Engineer: The target is a DUF4406 domain-containing protein from Flavobacterium: MNKTIYIAGKVTGLPAEPTALKFKEAQDELEAKGFDVINPIELINNPKEDWDVAMNKCLEALEYCDAIFMLPCYTDSKGAMIEHRTATKLGIQIYYELETII

The starting design is an 83-residue minibinder: RLFIVLRDEGLDEEFEERIKDALKKLKENGVTFEELVNAIEEAEEELEEGEYFVDIPDVIIFLEAKNKEEFIEVLRKVYEKLQ

This is the structural model for those sequences.
Amino acid sequence: MNKTIYIAGKVTGLPAEPTALKFKEAQDELEAKGFDVINPIELINNPKEDWDVAMNKCLEALEYCDAIFMLPCYTDSKGAMIEHRTATKLGIQIYYELETII
Amino acid sequence: RLFIVLRDEGLDEEFEERIKDALKKLKENGVTFEELVNAIEEAEEELEEGEYFVDIPDVIIFLEAKNKEEFIEVLRKVYEKLQ
């Protein structure tokens, strides 16, 4: 059973395609290392979904992950900061650099 | 664990329905209204002004409210309608 890693980062207010590519690149690298990945852009595959509803779904998914990986610009993202704080509360391992994830 | 996200982005019927849903979920999880109000009153701003994490056993609430006291009164009015 592979460990599952949640990817957190800024989505709201950014161009959709470049942002999805950043998440996908991190996902591909983590999957190449043998991890399962929760990518919130893929999880919330509805651009019209209400932000609060989408955030709730993401937090529910995060609870079952073994770790969270913070993309570099996460401090500029309210959603990512909420996920960071939630991971801290739940004792979920937090990573900031892909190379540190083994 | 129960996660509740409430952002007061405007007072409308959709927001009131989210409050009703949140209060029902809290009641189903054994949280009394007074426990909720006390937890909100004790919460401190964390990320930005008007943003709070409200922690209750088995529940995490992220709350965004321009005026915390006014938000509590909105909660109370909705709670009373549900009684």

How does it sit?

Analyst: All structures and outcomes here are computed predictions, not measurements. The binder lays three strands across a mostly helical site. Its Phe3, Val5 and Arg7 follow the target's helix from Trp51 to Glu63, while its Leu47, Phe53, Ile60 and Phe62 cover the target's stretch from Met81 to Lys89. Binder arginines pair with target Asp50 and Asp52, and acidic binder residues with target Lys78, Arg85 and Lys89.

Engineer: Call the best binder so far the template, and base each design on it. What do R7Y and F53L do?

Analyst: They give a predicted loss. Binder Arg7 packs against target Trp51 and Asp52 and salt-bridges the latter, whereas tyrosine only grazes the tryptophan. Binder Leu53 keeps target Arg85 but loses Ile82. Either substitution could be responsible.

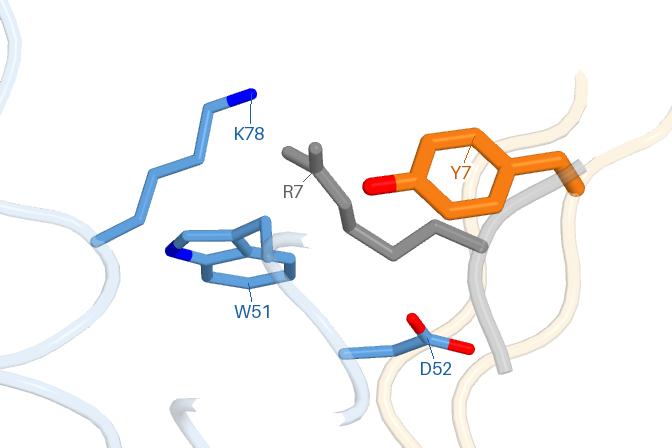
R7Y beside target Trp51, Asp52 and Lys78, with the old side chain gray, the new one orange and target residues blue. Throughout, dashed lines are the polar contacts of just the one model drawn; the text goes by what most predictions agree on, which may be fewer bonds.

Engineer: What about F62M?

Analyst: It is predicted to destabilize the complex greatly. Binder Phe62 rests on target Ile82, and with methionine no reliable pose emerges. A flexible chain may be a poor replacement for that broad, rigid ring.

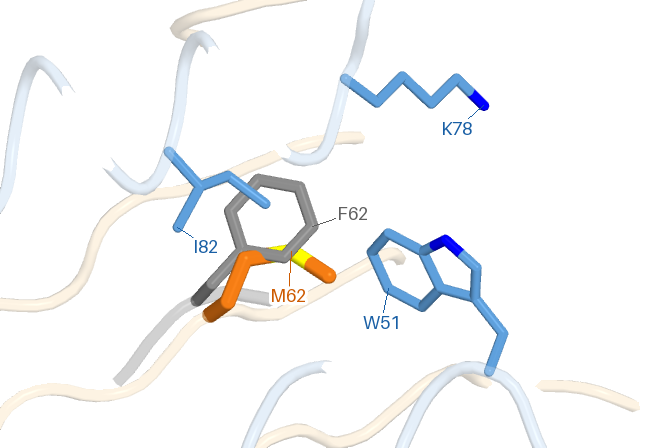
F62M with target Trp51, Lys78 and Ile82.

Engineer: And F3T with L47A?

Analyst: A large predicted loss. In the template, Phe3 lies against target Leu59, Glu60, Glu63 and Thr86, and Leu47 against target Met81. Shrinking both removes nonpolar surface, which may be why the binder's placement becomes uncertain.

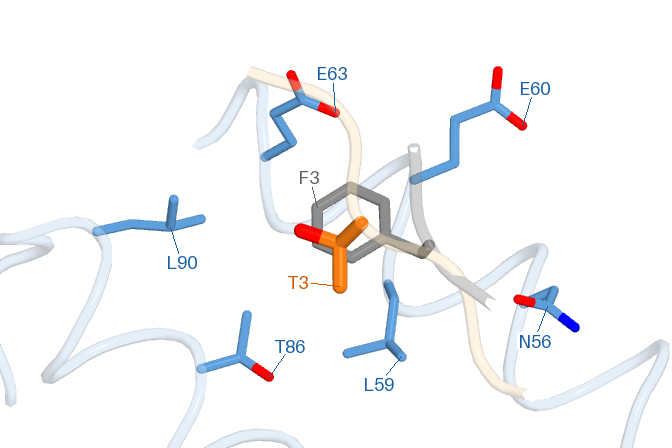
F3T with target Asn56, Leu59, Glu60, Glu63, Thr86 and Leu90.

Engineer: How does F53Y fare?

Analyst: It is predicted to destabilize the complex. The tyrosine stays on target Arg85 and hydrogen-bonds to Thr86 but leaves Ile82, and binder Asp55 loses its salt bridge to target Arg85. The new polar contact apparently fails to compensate.

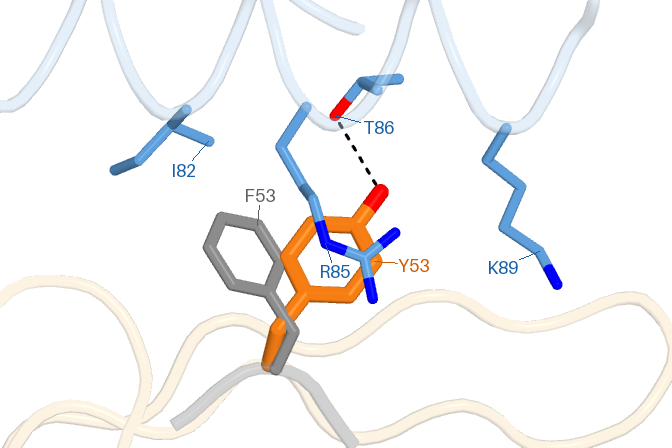
F53Y with target Ile82, Arg85, Thr86 and Lys89.

Engineer: What happens with F3M and V5K?

Analyst: The predicted loss is large, and the binder finds no dependable pose. It gives up the Phe3 ring and puts a long, charged chain where its Val5 fits against target Asp52, Met55 and Asn56. The two effects cannot be separated.

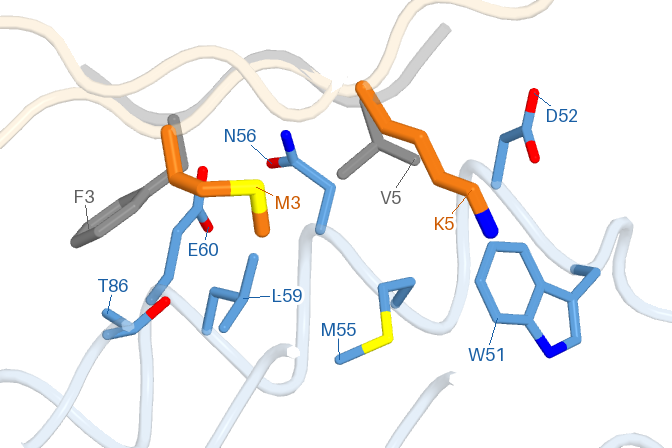
F3M and V5K, overlaid on the template's pose, with target Trp51, Asp52, Met55, Asn56, Leu59, Glu60 and Thr86.

Engineer: What about R1S?

Analyst: A large predicted gain, and this design becomes the template. Binder Arg1 touches target Leu90 and makes a backbone hydrogen bond to Glu63. Serine keeps that bond and adds another to the same glutamate, while binder Phe3 and Ile60 now meet target Leu90. The small hydroxyl side chain probably suits the carboxylate and leaves the leucine to more hydrophobic partners.

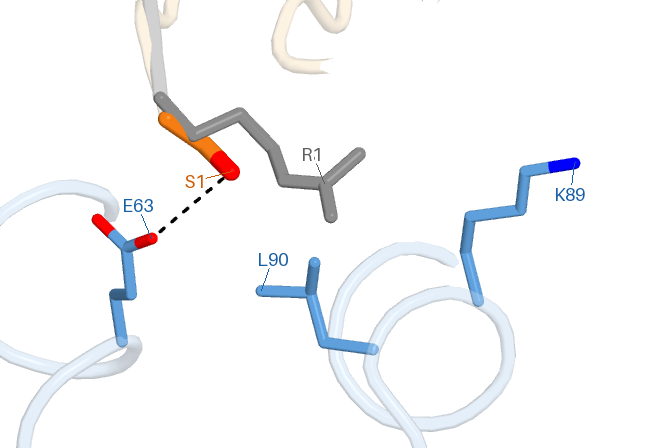
R1S with target Glu63, Lys89 and Leu90.

Engineer: With Ser1 carried forward, what does F15E do?

Analyst: It is predicted to destabilize the complex severely. Neither side chain steadily touches the target, yet the pose moves. Despite new contacts with target Met55 and Lys89, binder Ser1 loses its added hydrogen bond and Phe3 leaves target Glu60 and Glu63. A charge here may disturb the binder's own packing.

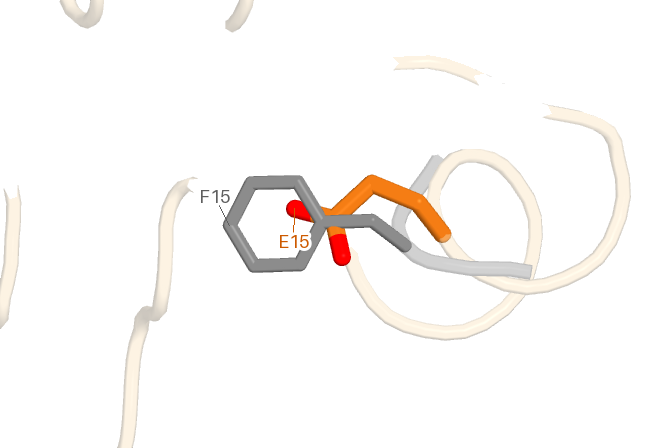
F15E, with the template overlaid on the variant's pose.

Engineer: And R7P?

Analyst: A large predicted loss, with no trustworthy pose. Binder Arg7 lies against target Trp51 and pairs with Asp52. Proline has neither its reach nor its charge, and may also distort the strand.

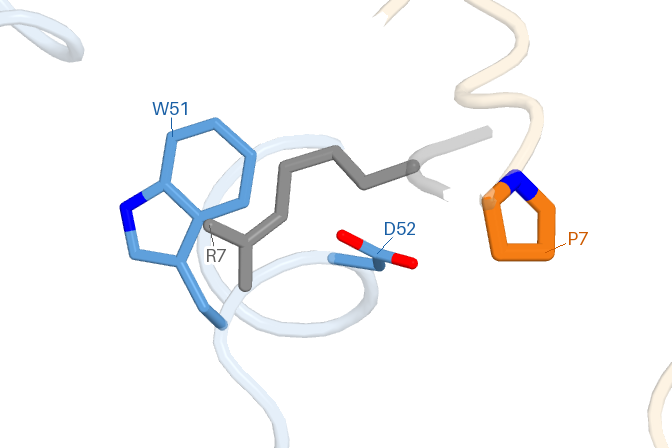
R7P with target Trp51 and Asp52.

Engineer: How does D55E come out?

Analyst: As a large predicted loss. Binder Asp55 salt-bridges target Arg85 and leans on Lys89, while glutamate moves the bridge to that lysine. The charge is the same, so the extra length seems to be the difficulty.

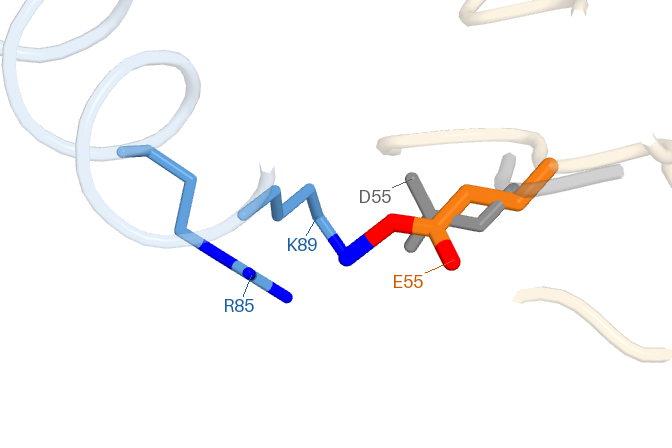
D55E with target Arg85 and Lys89.

Engineer: What does E51V do?

Analyst: It is predicted to destabilize the complex greatly. Binder Glu51 both packs and pairs with target Lys78, which the short, neutral valine hardly reaches. Binder Glu48 picks up contact with that lysine, but Phe3 and Ile60 lose target Leu90, so the effect appears to spread.

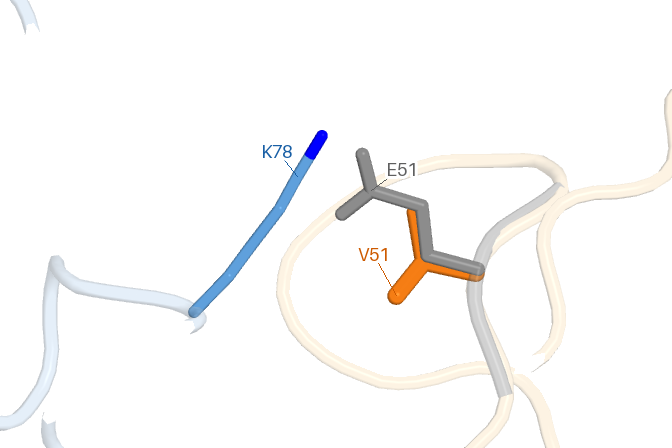
E51V with target Lys78, the template overlaid on the variant's pose.

Engineer: And I4V together with V54F?

Analyst: The pair brings a large predicted loss. Binder Ile4 only brushes target Asn56, and neither new residue contacts the target steadily. Binder Phe3 nevertheless trades target Glu60, Glu63 and Thr86 for Met55, suggesting an indirect effect through the binder's sheet.

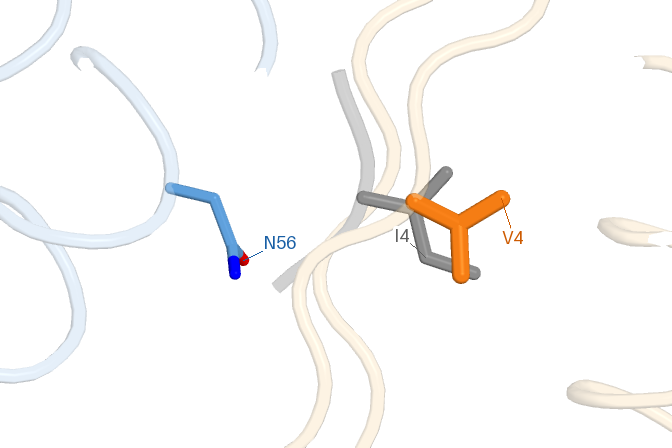
I4V with target Asn56.

Engineer: What about E46Y and D55Q?

Analyst: They are predicted to destabilize the complex sharply. Both salt bridges to target Arg85 disappear. Binder Tyr46 lies against that arginine and Gln55 hydrogen-bonds to target Lys89, but these neutral contacts seem insufficient. Packing against target Ile82 and Leu90 also thins.

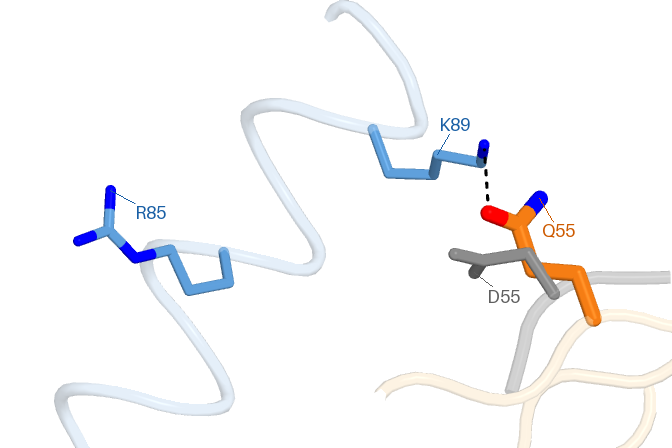
D55Q with target Arg85 and Lys89.

Engineer: How does R18Y fare?

Analyst: It gives a large predicted loss. Binder Arg18 bridges target Asp50 and Asp52, while tyrosine makes no lasting contact. The binder repositions, its Phe3 moving from target Glu60, Glu63 and Thr86 toward Met55 and Ile82. The arginine probably tethers the binder to this acidic patch.

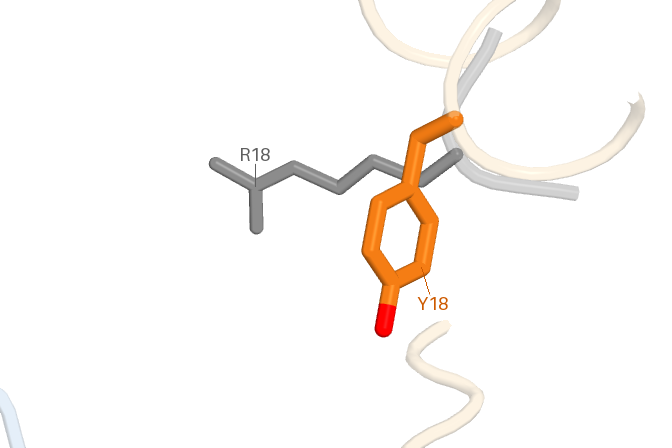
R18Y, with the template overlaid on the variant's pose.

Engineer: And E46Q with L47F?

Analyst: The predicted loss is large. Binder Gln46 only skims target Arg85, where glutamate forms a salt bridge, and Phe47 meets target Met81 just as leucine does. Binder Phe3 and Val5 also shed some packing. The missing charge, the added bulk or both could matter.

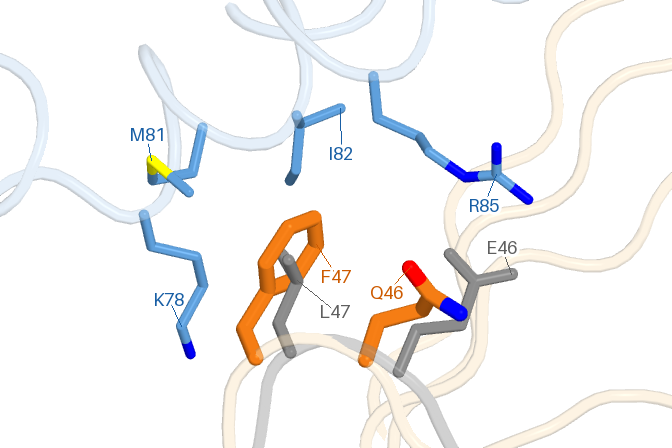
L47F and E46Q with target Lys78, Met81, Ile82 and Arg85.

Engineer: What do F53Y and E70S do?

Analyst: They are predicted to destabilize the complex greatly. Binder Tyr53 again loses target Ile82, and Asp55 switches its salt bridge from target Arg85 to Lys89. Binder position 70 has no steady target contact either way, so its share is unclear.

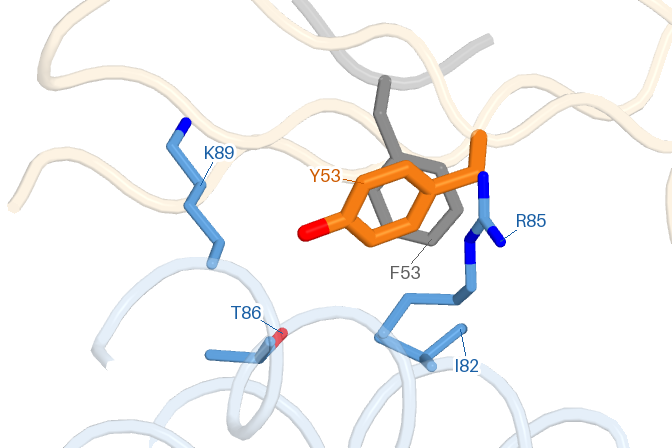
F53Y with target Ile82, Arg85, Thr86 and Lys89.

Engineer: What about E51M?

Analyst: A predicted loss, though smaller than with valine. Methionine still lies along target Lys78 but cannot form the salt bridge. Taken together, the two substitutions suggest that glutamate contributes both reach and charge.

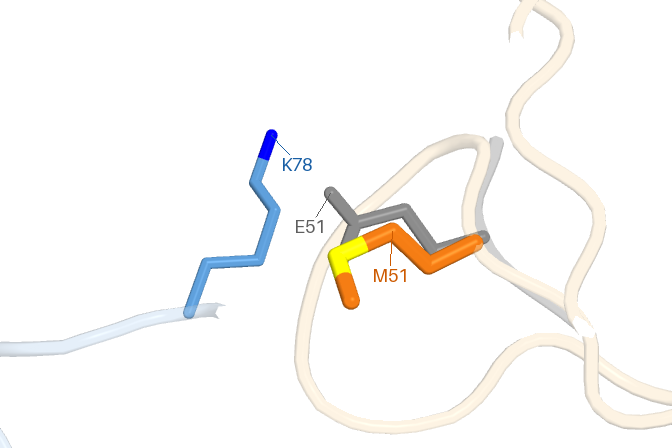
E51M with target Lys78.

Engineer: And N29R with E64K?

Analyst: They are predicted to stabilize the complex, and both join Ser1 in the template. Neither position touches the target steadily before or after, since the starting salt bridge from binder Glu64 to target Lys78 is already absent. The contacts do not explain this gain, and neither substitution can take sole credit.

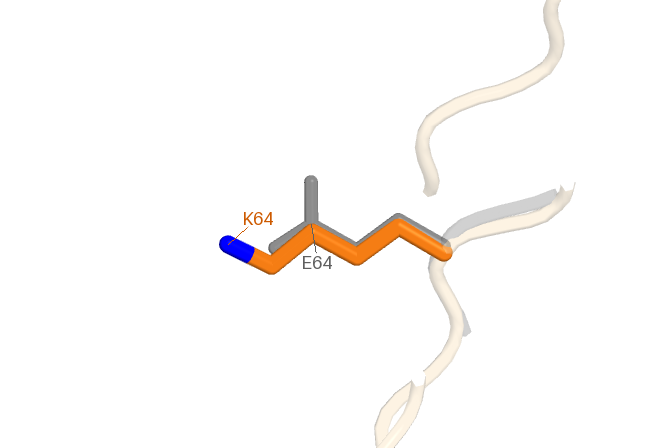
E64K on the binder.

Engineer: What does D55E do on this template?

Analyst: It again gives a large predicted loss. This time glutamate keeps the bridge to target Arg85 and adds one to Lys89, but binder Phe3 loses target Thr86. More salt bridges need not help, and the shorter aspartate probably fits the spacing better.

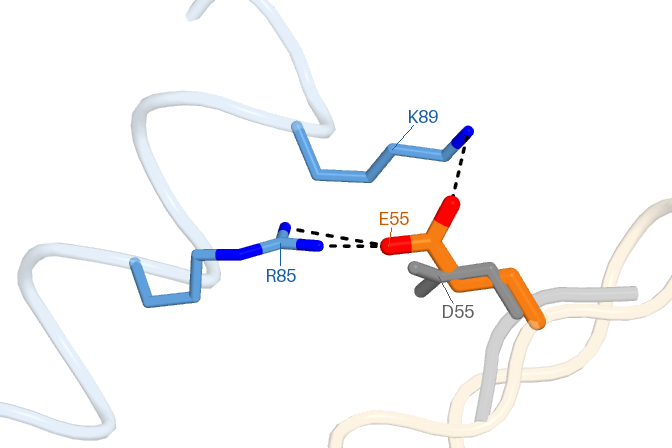
D55E with target Arg85 and Lys89.

Engineer: How about R18M and E46K?

Analyst: Together they are predicted to destabilize the complex severely. Binder Met18 loses the bridges to target Asp50 and Asp52, and Lys46 puts a positive charge beside target Arg85, replacing attraction with likely repulsion. The pose shifts, and binder Ser1 and Phe3 each lose a hydrogen bond.

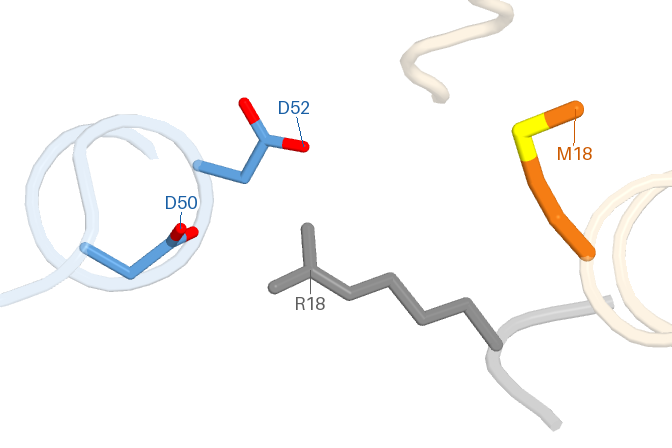
R18M with target Asp50 and Asp52.

Engineer: Which design is best overall?

Analyst: The one carrying R1S, N29R and E64K, a large predicted gain over the start with a confidently modelled interface: SLFIVLRDEGLDEEFEERIKDALKKLKERGVTFEELVNAIEEAEEELEEGEYFVDIPDVIIFLKAKNKEEFIEVLRKVYEKLQ

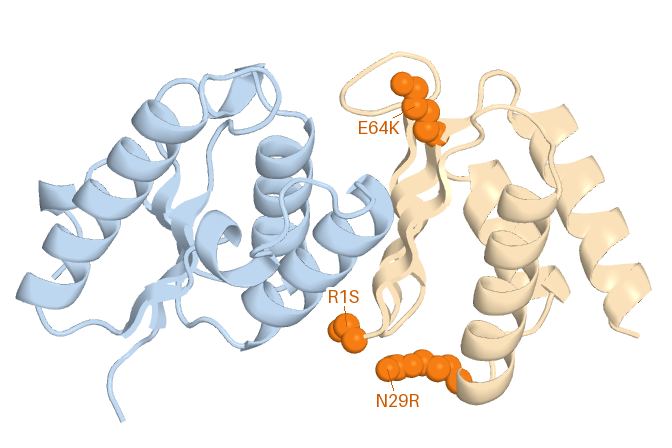
The final complex, target pale blue and binder pale orange, with side chains that differ from the start as orange spheres.

Engineer: So what does this target want from a binder?

Analyst: The predictions favor a nonpolar center flanked by matching charges. In the center, they prefer phenylalanine at binder positions 53 and 62, against target Ile82. They also favor keeping binder Phe3 on target Leu59, Thr86 and Leu90, Val5 on target Met55 and Leu47 on target Met81, though the evidence for those three comes only from paired substitutions. At binder position 1, they favor a small serine that hydrogen-bonds to target Glu63.

On the flanks, the models prefer arginines at binder positions 7 and 18 for the target's Asp50 and Asp52 patch. The basic side suits acids, with binder Glu51 at target Lys78, and binder Glu46 and the short Asp55 at target Arg85. Binder Arg29 and Lys64 are favored as a pair, for no evident contact reason.

The predictions argue against removing or reversing those interface charges, lengthening binder Asp55, trimming the central rings or adding a hydroxyl at binder position 53. They also call for care with hydrophobic binder residues such as Phe15, which may support the interface without touching the target.